The binder covers a target surface made of a helical stretch, where charged side chains lie beside exposed leucines, together with neighboring strands and a long loop near the C-terminus. The target is a PilZ domain-containing protein from a Verrucomicrobiota bacterium, and the binder is a 114-residue nanobody (VHH).

Target sequence: MKRPNYFTGQLLSADDFTAEQDYHRGKQRRHNLLYHGFGVVQGLKVSTVNENRGSTVVVEPGFAIDSAGNEIQLCTRVEFHLPKSLTAIQVGIRFSERFCEPAPIVSDATALVSQPSRVQEGCEVLLGAVSVPQGSRAKHQGRGASVNILPLAHLVRTGCAWHVNRKFKAPHAH

Starting design: QVQLVESGGGLVQAGGSLRLSCAASGSIGSALTVGWYRQAPGKQRELVAAIIAGIRTEYADSVKGRFTLSRDNAKNTVYLQMNSLKPEDTAVYYCNVNLFFEYWGQGTQVTVSS

Computed backbone of the complex, before any changes:
Amino acid sequence: MKRPNYFTGQLLSADDFTAEQDYHRGKQRRHNLLYHGFGVVQGLKVSTVNENRGSTVVVEPGFAIDSAGNEIQLCTRVEFHLPKSLTAIQVGIRFSERFCEPAPIVSDATALVSQPSRVQEGCEVLLGAVSVPQGSRAKHQGRGASVNILPLAHLVRTGCAWHVNRKFKAPHAH
Amino acid sequence: QVQLVESGGGLVQAGGSLRLSCAASGSIGSALTVGWYRQAPGKQRELVAAIIAGIRTEYADSVKGRFTLSRDNAKNTVYLQMNSLKPEDTAVYYCNVNLFFEYWGQGTQVTVSS
């Protein structure tokens, strides 16, 4: 792994600052995978609520490490309606990033131009399969969600009621 | 930029074997993770096996003892040896490399008939 070496009189660009960030993010992800592994660290409990009008799945707040070493934090409880058309569903969570906080830039154009000045880290709880482009590189740095999905639970419907499949064990980290 | 090309998929009888290969267009020796995922119809893509930081290999519980992940750094190639195949192993298998960015192959179909 390489990091920028700074010296007096050096010409710096955005690439140098990005390389600095990437170095430290890479070391963090490597640390997570080697020392903790991947999986649920805390929380992220999955349960179902069955009512006459329909069923919901509930995912509690918590923290996980994905198999790429990204930290996933769910800060608030999430709920989804469970479809009547299916009898089995998988619940997963993935790391995501979003560009935000537009800031103006200096350009040679006469029009005002801005760029996002921040990357907001987040996550996405998923039900069922997610379609992804084959052969494409997925960038999770401010442009979307990782293709790397951490499984949390399997749900099965017996009759009219949905249940958490006790035979499925989500991966856990330490 | 790294491109990944999978090969070795196909149709096989239950109890049979297949060897998947993934050729990378660049060095993968410094990758955070290198491995294979699979996705069956109607299911989420799941981890099959991964080499972590070139040091530790992790397997999904459903494939332990049957599948072996290996790599050849000189050829920038990752292999998945799949033995004692079962119908539930039927899926599209994807090569995955996590460097700074996550890279995925196009996938190769594995079909295990009864």
């Amino acid at each position: 792994m390489k990091r920028p070496n700074y010296f007096t009189g050096q010409l710096l660009s955005a690439d140098d600052f990005t390389a600095e960030q990437d170095y430290h993010r890479g070391k963090q992800r490597r640390h997570n995978l080697l020392y903790h592994g991947f999986g649920v660290v805390q929380g992220l409990k999955v349960s179902t609520v069955n009512e006459n009008r329909g069923s919901t799945v509930v995912v509690e707040p918590g923290f996980a490490i994905d198999s790429a070493g990204n930290e996933i934090q769910l800060c608030t409880r999430v709920e989804f309606h469970l479809p009547k058309s299916l009898t089995a569903i998988q619940v997963g969570i993935r790391f995501s990033e979003r560009f935000c906080e537009p800031a103006p830039i200096v350009s040679d154009a006469t029009a005002l131009v801005s760029q996002p000045s921040r990357v907001q880290e987040g996550c996405e709880v998923l039900l069922g399969a997610v379609s992804v482009p084959q052969g494409s590189r997925a960038k999770h740095q401010g442009r979307g969600a990782s293709v790397n999905i951490l499984p949390l639970a399997h749900l099965v419907r017996t009759g009219c009621a949905w249940h958490v499949n006790r035979k499925f064990k989500a991966p856990h980290a330490h | 930029q790294v491109q990944l090309v999978e090969s070795g998929g196909g149709l096989v009888q239950a109890g049979g074997s297949l060897r998947l290969s993934c050729a990378a267009s660049g060095s993968i020796g410094s990758a955070l993770t290198v491995g294979w995922y699979r996705q069956a119809p109607g299911k989420q893509r799941e981890l099959v096996a991964a080499i972590i930081a070139g040091i530790r290999t992790e397997y999904a519980d459903s494939v332990k003892g049957r599948f072996t992940l290996s790599r050849d750094n000189a050829k920038n190639t990752v292999y998945l040896q799949m033995n004692s195949l079962k119908p539930e192993d039927t899926a599209v298998y994807y090569c995955n490399v996590n460097l700074f960015f996550e890279y995925w192959g196009q996938g190769t179909q594995v079909t295990v008939s009864s």

Nothing here is measured: all structures and effects on binding are computed predictions. Residues are numbered sequentially along each chain, not by an antibody scheme.

At the start, binder L32 in CDR1 and I52, A53, I55 and R56 in CDR2 cover the target helix from R29 to L34. CDR3 reaches both target D22 and the long loop. The framework also takes part, with binder Q44 against target Q90 and G128, L47 against target F38, and R45 and W104 against target V147.

## Trial 1: F100Y

On the matter of F100Y, predicted binding is essentially unaffected. In CDR3, tyrosine keeps the phenylalanine's contact with target D22 and its backbone hydrogen bond to R29, while trading target Q141 for M1. Binder R56 loses its hydrogen bond to target L34. The added hydroxyl seems to offer no net benefit, and the starting design stays the running best.

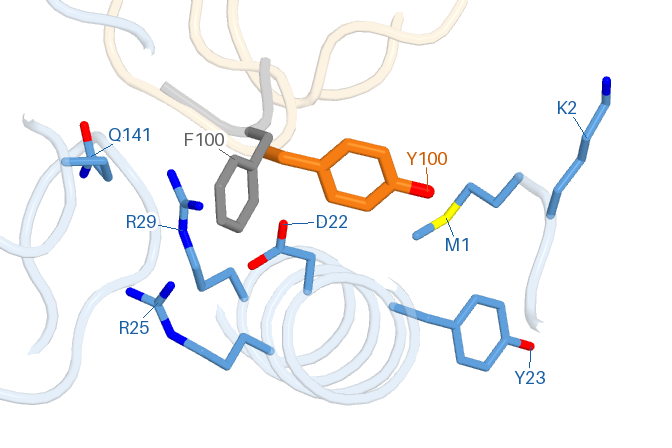
F100Y near target M1, D22, R29 and Q141, with the old side chain gray, the new one orange and target residues blue. These views use one predicted model apiece and draw its polar contacts as dashes; the discussion ignores those that don't recur across predictions.

## Trial 2: F101D

F101D appears, in the prediction, to improve binding to the target. The CDR3 phenylalanine rests against target K139 and Q141, whereas aspartate only grazes A138, K139 and H140. Binder Q106 also loses contact with target G135. Packing does not explain the gain, but a negative charge may suit this loop, which is rich in basic residues. F101D is carried forward.

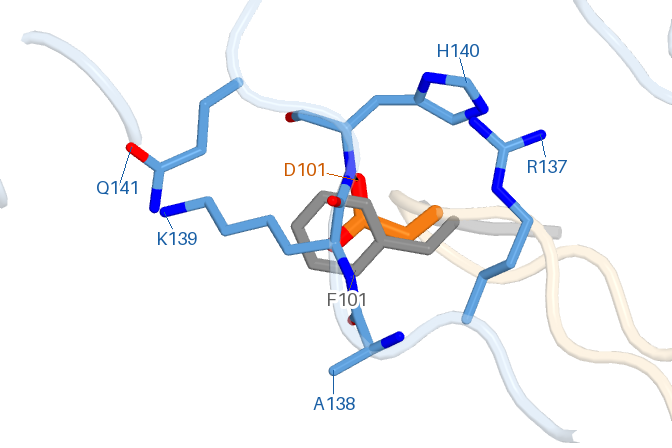
F101D beside the target loop from R137 to Q141.

## Trial 3: R56E/D101F

Incorporating R56E/D101F is predicted to reduce affinity sharply, leaving no reliable binding pose. Binder R56 hydrogen-bonds to the backbone of target L33 and L34, and a glutamate side chain cannot donate such bonds. Since D101F merely restores the starting residue, R56E is the likelier cause of the lost pose. Neither is kept.

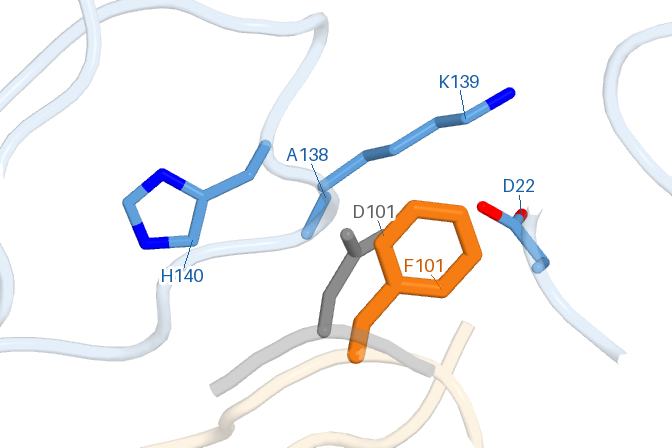
D101F, overlaid on the earlier pose, with target D22, A138, K139 and H140.

## Trial 4: N98Q/E102D

Put simply, N98Q/E102D is expected to make this binder stick much less tightly. In the running best, binder N98 touches target A68, while E102 hydrogen-bonds to target S146 and the backbone of V147. The variant cannot be placed with confidence and is dropped. Both CDR3 mutations preserve chemistry but alter length, suggesting that reach matters at one or both positions.

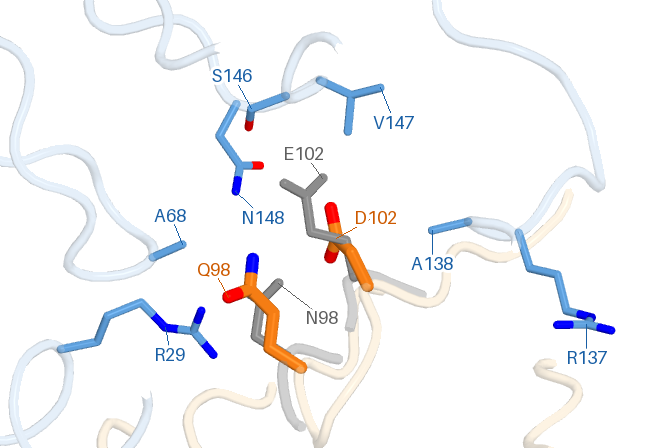
N98Q/E102D with target A68, S146, V147 and N148.

## Trial 5: D101Q/E102S

The D101Q/E102S variant is predicted to bind far less avidly than the running best. It has no dependable pose and is set aside. The pair removes both negative charges facing the target's basic loop, and serine is probably too short to reproduce the glutamate's bonds to target S146 and V147. Either loss could be responsible.

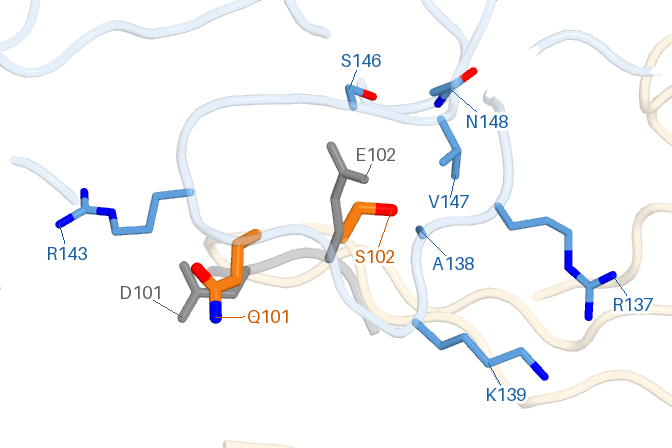
D101Q/E102S with target R137, K139, R143, S146 and V147.

## Trial 6: L32W/E102P

Bottom line on L32W/E102P: much poorer predicted binding, so neither is kept. With no trustworthy pose, the reasons are inferred. Tryptophan may be too bulky where binder L32 lies against target R29 and R30, while proline removes the hydrogen-bonding side chain of binder E102 and constrains the CDR3 backbone.

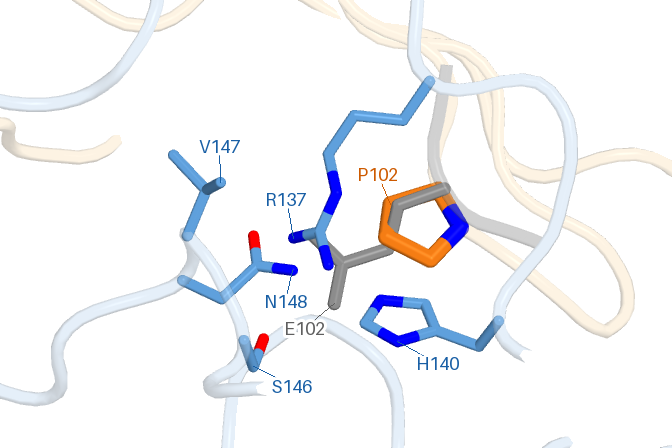
E102P, overlaid on the earlier pose, with target H140, S146 and V147.

## Trial 7: A53E

With A53E, predicted binding suffers badly. This CDR2 alanine sits against target R30 and L34, and the glutamate variant finds no clear pose. A nearby arginine might seem to invite an acid, but the site probably lacks room for a long, charged side chain beside the leucine. Alanine stays.

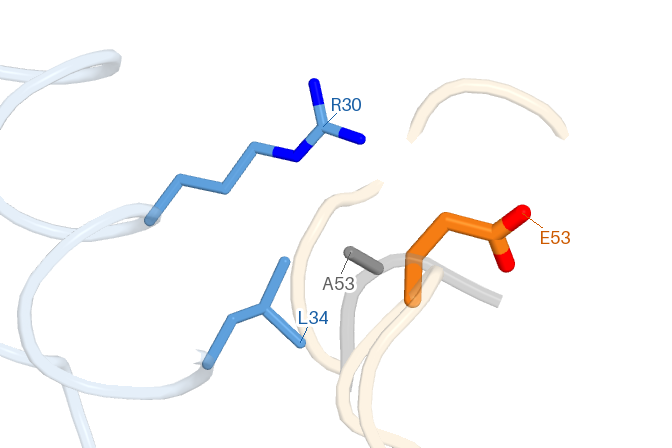
A53E, overlaid on the earlier pose, with target R30 and L34.

## Trial 8: N98Q/L99D

N98Q/L99D appears to impair modelled binding severely. Beforehand, binder N98 contacts target A68 and L99 only brushes target R29; afterward, the binder's placement is uncertain. N98Q has now featured in two heavy losses, but never alone, and replacing a leucine with a charge could itself disturb CDR3. The pair is discarded.

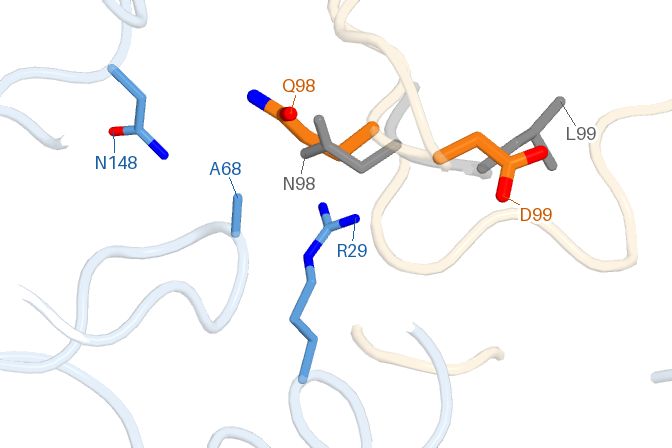
N98Q/L99D with target R29, A68 and N148.

## Trial 9: R56W

Incorporating R56W is expected to reduce affinity greatly, and no convincing pose remains. Binder R56 both lies against target L34 and bonds to the backbone of L33 and L34 at the end of the helix. A rigid indole presumably cannot match the reach, charge and hydrogen-bond donors of arginine, which is retained.

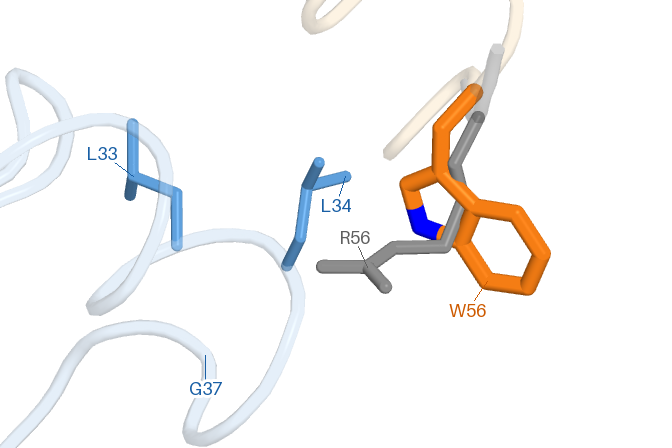
R56W, overlaid on the earlier pose, with target L33, L34 and G37.

## Trial 10: F100H/Y103I

Put simply, F100H/Y103I is predicted to make this binder stick much more tightly. Histidine keeps the contact with target D22 and, being smaller and more polar, may suit that acid better. Binder Y103 only skims target A138, and isoleucine there has no stable partner. Elsewhere, binder I55 gains contact with target L34. These modest shifts hardly explain so large a gain, and neither mutation can be credited alone. Both are carried forward.

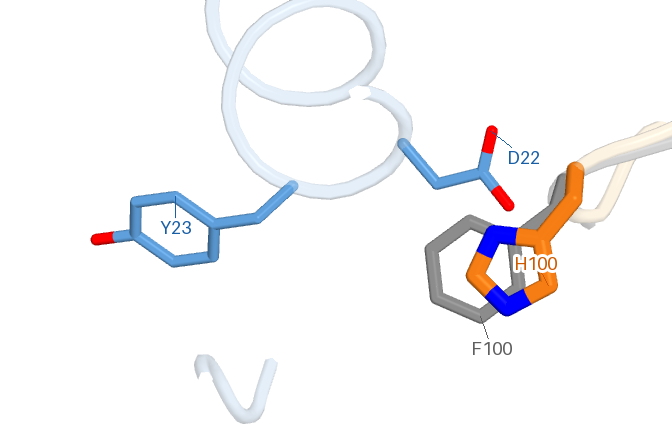
F100H beside target D22 and Y23.

## Trial 11: H100N/I103F

The H100N/I103F variant is computed to bind more avidly than the running best. Asparagine still touches target D22 and adds a hydrogen bond to it, while the backbone of binder L99 gains one to target R29. Binder F103 makes only glancing contact with target S136 and R137. The new bonds are a plausible explanation, though the mutations are not separated here. This becomes the running best.

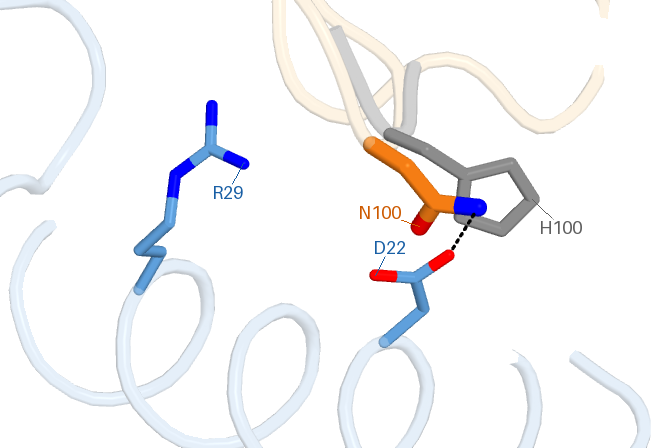
H100N with target D22 and R29.

## Trial 12: N100F/D101F

Bottom line on N100F/D101F: far poorer computed binding, without a reliable pose. Phenylalanine cannot make the side-chain bond from binder N100 to target D22, and the acid resting against target Q141 is also gone. Neither mutation is kept. The variant differs from the start only by Y103F, and the contacts do not explain why its pose is lost.

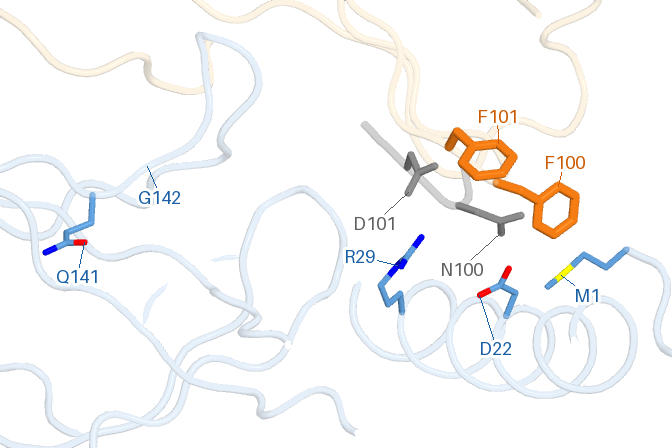
N100F/D101F with target D22, R29, Q141 and G142.

## Trial 13: N100F

On the matter of N100F alone, predicted binding suffers greatly. The ring still touches target D22, and its backbone bonds to R29, but the hydrogen bond to D22 disappears. Binder Q44 also loses its packing against target Q90. This isolates position 100 and suggests that a compact hydrogen-bond donor suits the acid far better than a nonpolar ring. Asparagine stays.

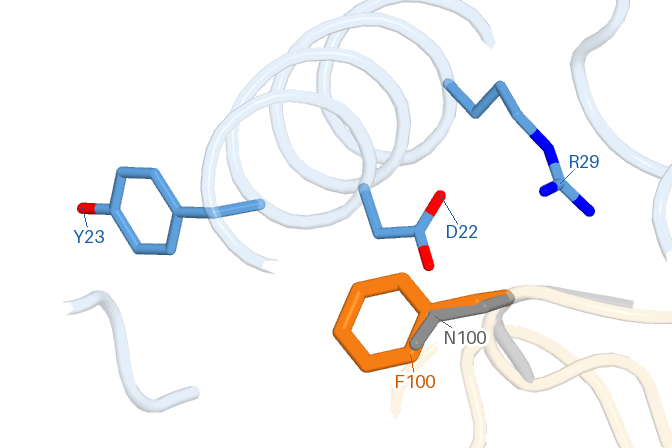
N100F with target D22, Y23 and R29.

## Trial 14: E58I

E58I appears to have little effect on predicted binding. Either side chain at this CDR2 position lies against target F38, so the charge seems dispensable. Binder D101 gains contacts with target K139 and H140, while N100 loses its hydrogen bond to target D22, changes that may offset each other. The running best is unchanged.

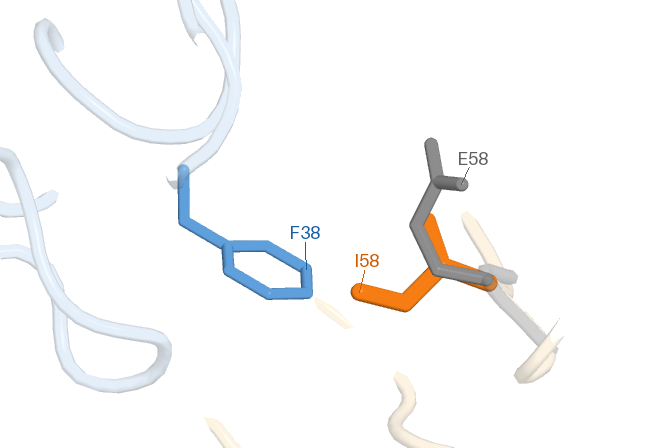
E58I beside target F38.

## Trial 15: R56L/E102Y

Incorporating R56L/E102Y is predicted to cut affinity steeply, and the variant has no well-defined pose. Leucine cannot replace the arginine's bonds to the backbone of target L33 and L34, and tyrosine puts a bulky neutral ring where glutamate bonds to target S146. Either could account for the loss, and both are dropped.

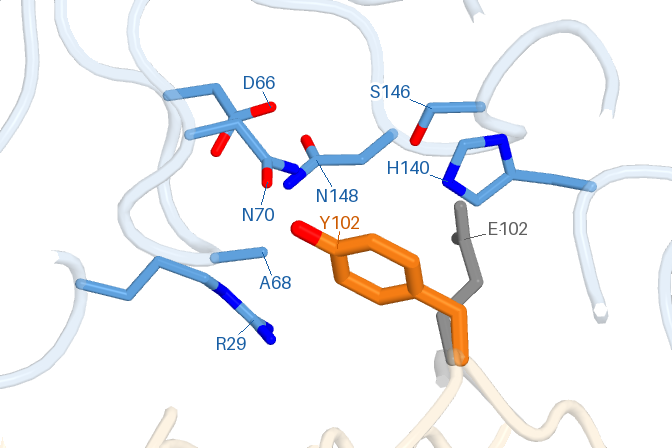
E102Y, overlaid on the earlier pose, with target A68, H140, S146 and N148.

## Trial 16: D101F

Put simply, D101F makes the modelled binder stick less tightly. Aspartate contacts target Q141, whereas phenylalanine leans on R143. The result mirrors trial 2 with different neighbors in CDR3, supporting the idea that this basic loop prefers an acid to an aromatic ring. Aspartate is retained.

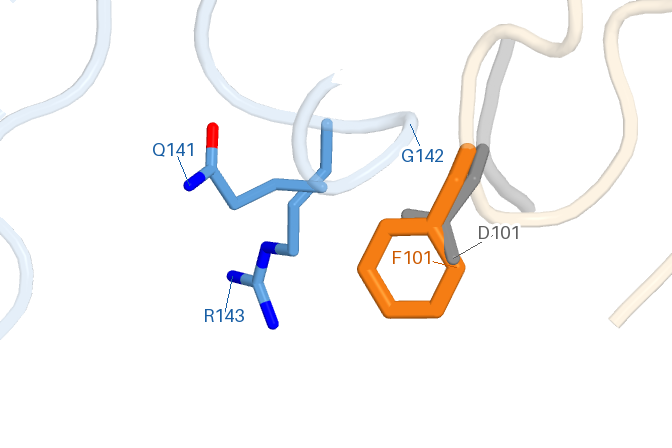
D101F with target Q141, G142 and R143.

## Trial 17: L32F/L99R

The L32F/L99R variant is expected to bind far less avidly than the running best. Binder L32 contacts target R29, R30 and L33, but phenylalanine shifts to G26 and R29. Binder R99 keeps the backbone bond to target R29 while bringing like charges close. Binder N98 gains contact with target A68, but I52 and R56 lose packing against target L34, and R45 against target V147. Bulk, repulsion or both may unseat the binder, and neither mutation is kept.

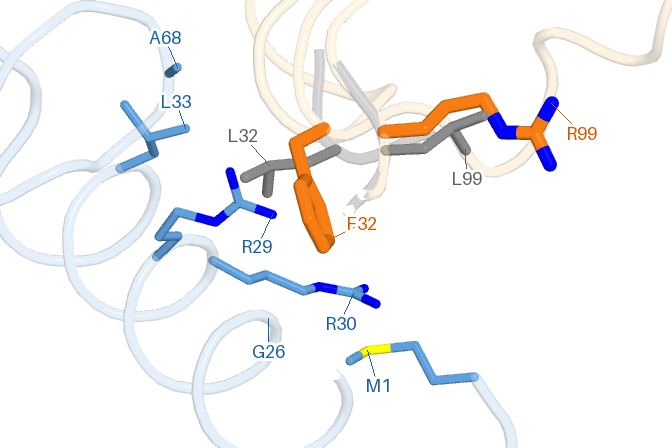
L32F/L99R with target G26, R29, R30, L33 and A68.

## Trial 18: L32D

Bottom line on L32D: much poorer predicted binding, with no dependable pose. Although target R29 and R30 are positive, leucine probably uses their nonpolar stems, together with target L33, as a hydrophobic seat. A short, charged aspartate would fill it poorly. Leucine stays.

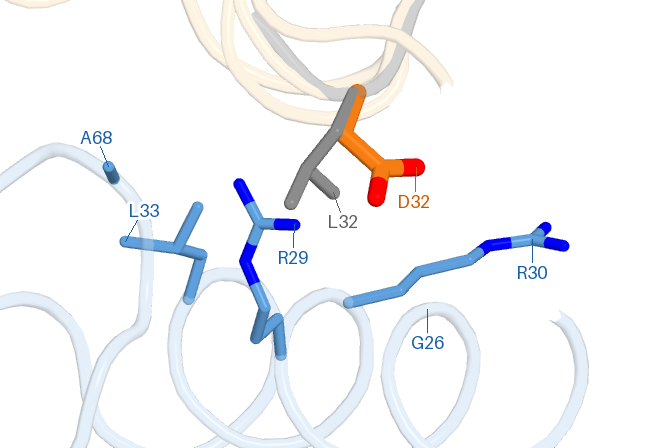
L32D, overlaid on the earlier pose, with target R29, R30 and L33.

## What this target wants

The overall best is the trial 11 design, which carries F100N/F101D/Y103F relative to the start. It is predicted to bind far better than the starting design, with a confidently modelled interface.

Final design: QVQLVESGGGLVQAGGSLRLSCAASGSIGSALTVGWYRQAPGKQRELVAAIIAGIRTEYADSVKGRFTLSRDNAKNTVYLQMNSLKPEDTAVYYCNVNLNDEFWGQGTQVTVSS

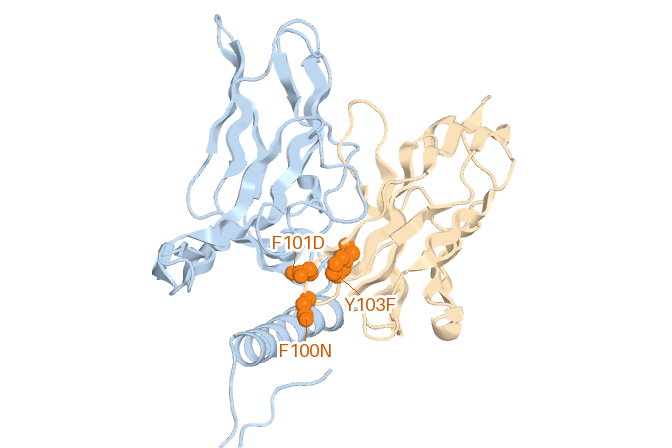
The final complex, with the target pale blue, the binder pale orange and the side chains that differ from the start as orange spheres.

In CDR3, the predictions favor a small hydrogen-bond donor at binder position 100, facing target D22, and aspartate at 101, beside the basic loop. They also favor keeping binder E102 against target S146, though it is only ever changed alongside another residue, as are N98 and L99. Position 103 makes little contact, and its preference is unresolved.

Along the target helix, the predictions favor a medium-sized hydrophobic residue at binder position 32, a small one at 53, and arginine at 56 to bond to the backbone of target L33 and L34. Position 58 accepts glutamate or isoleucine. Binder framework residues, including Y37, Q44, R45, L47 and W104, supply much of the remaining interface but are untested.

The predictions argue against phenylalanine at binder positions 100 and 101, against replacing R56, and against placing acids at 32 or 53 simply because a target arginine is nearby.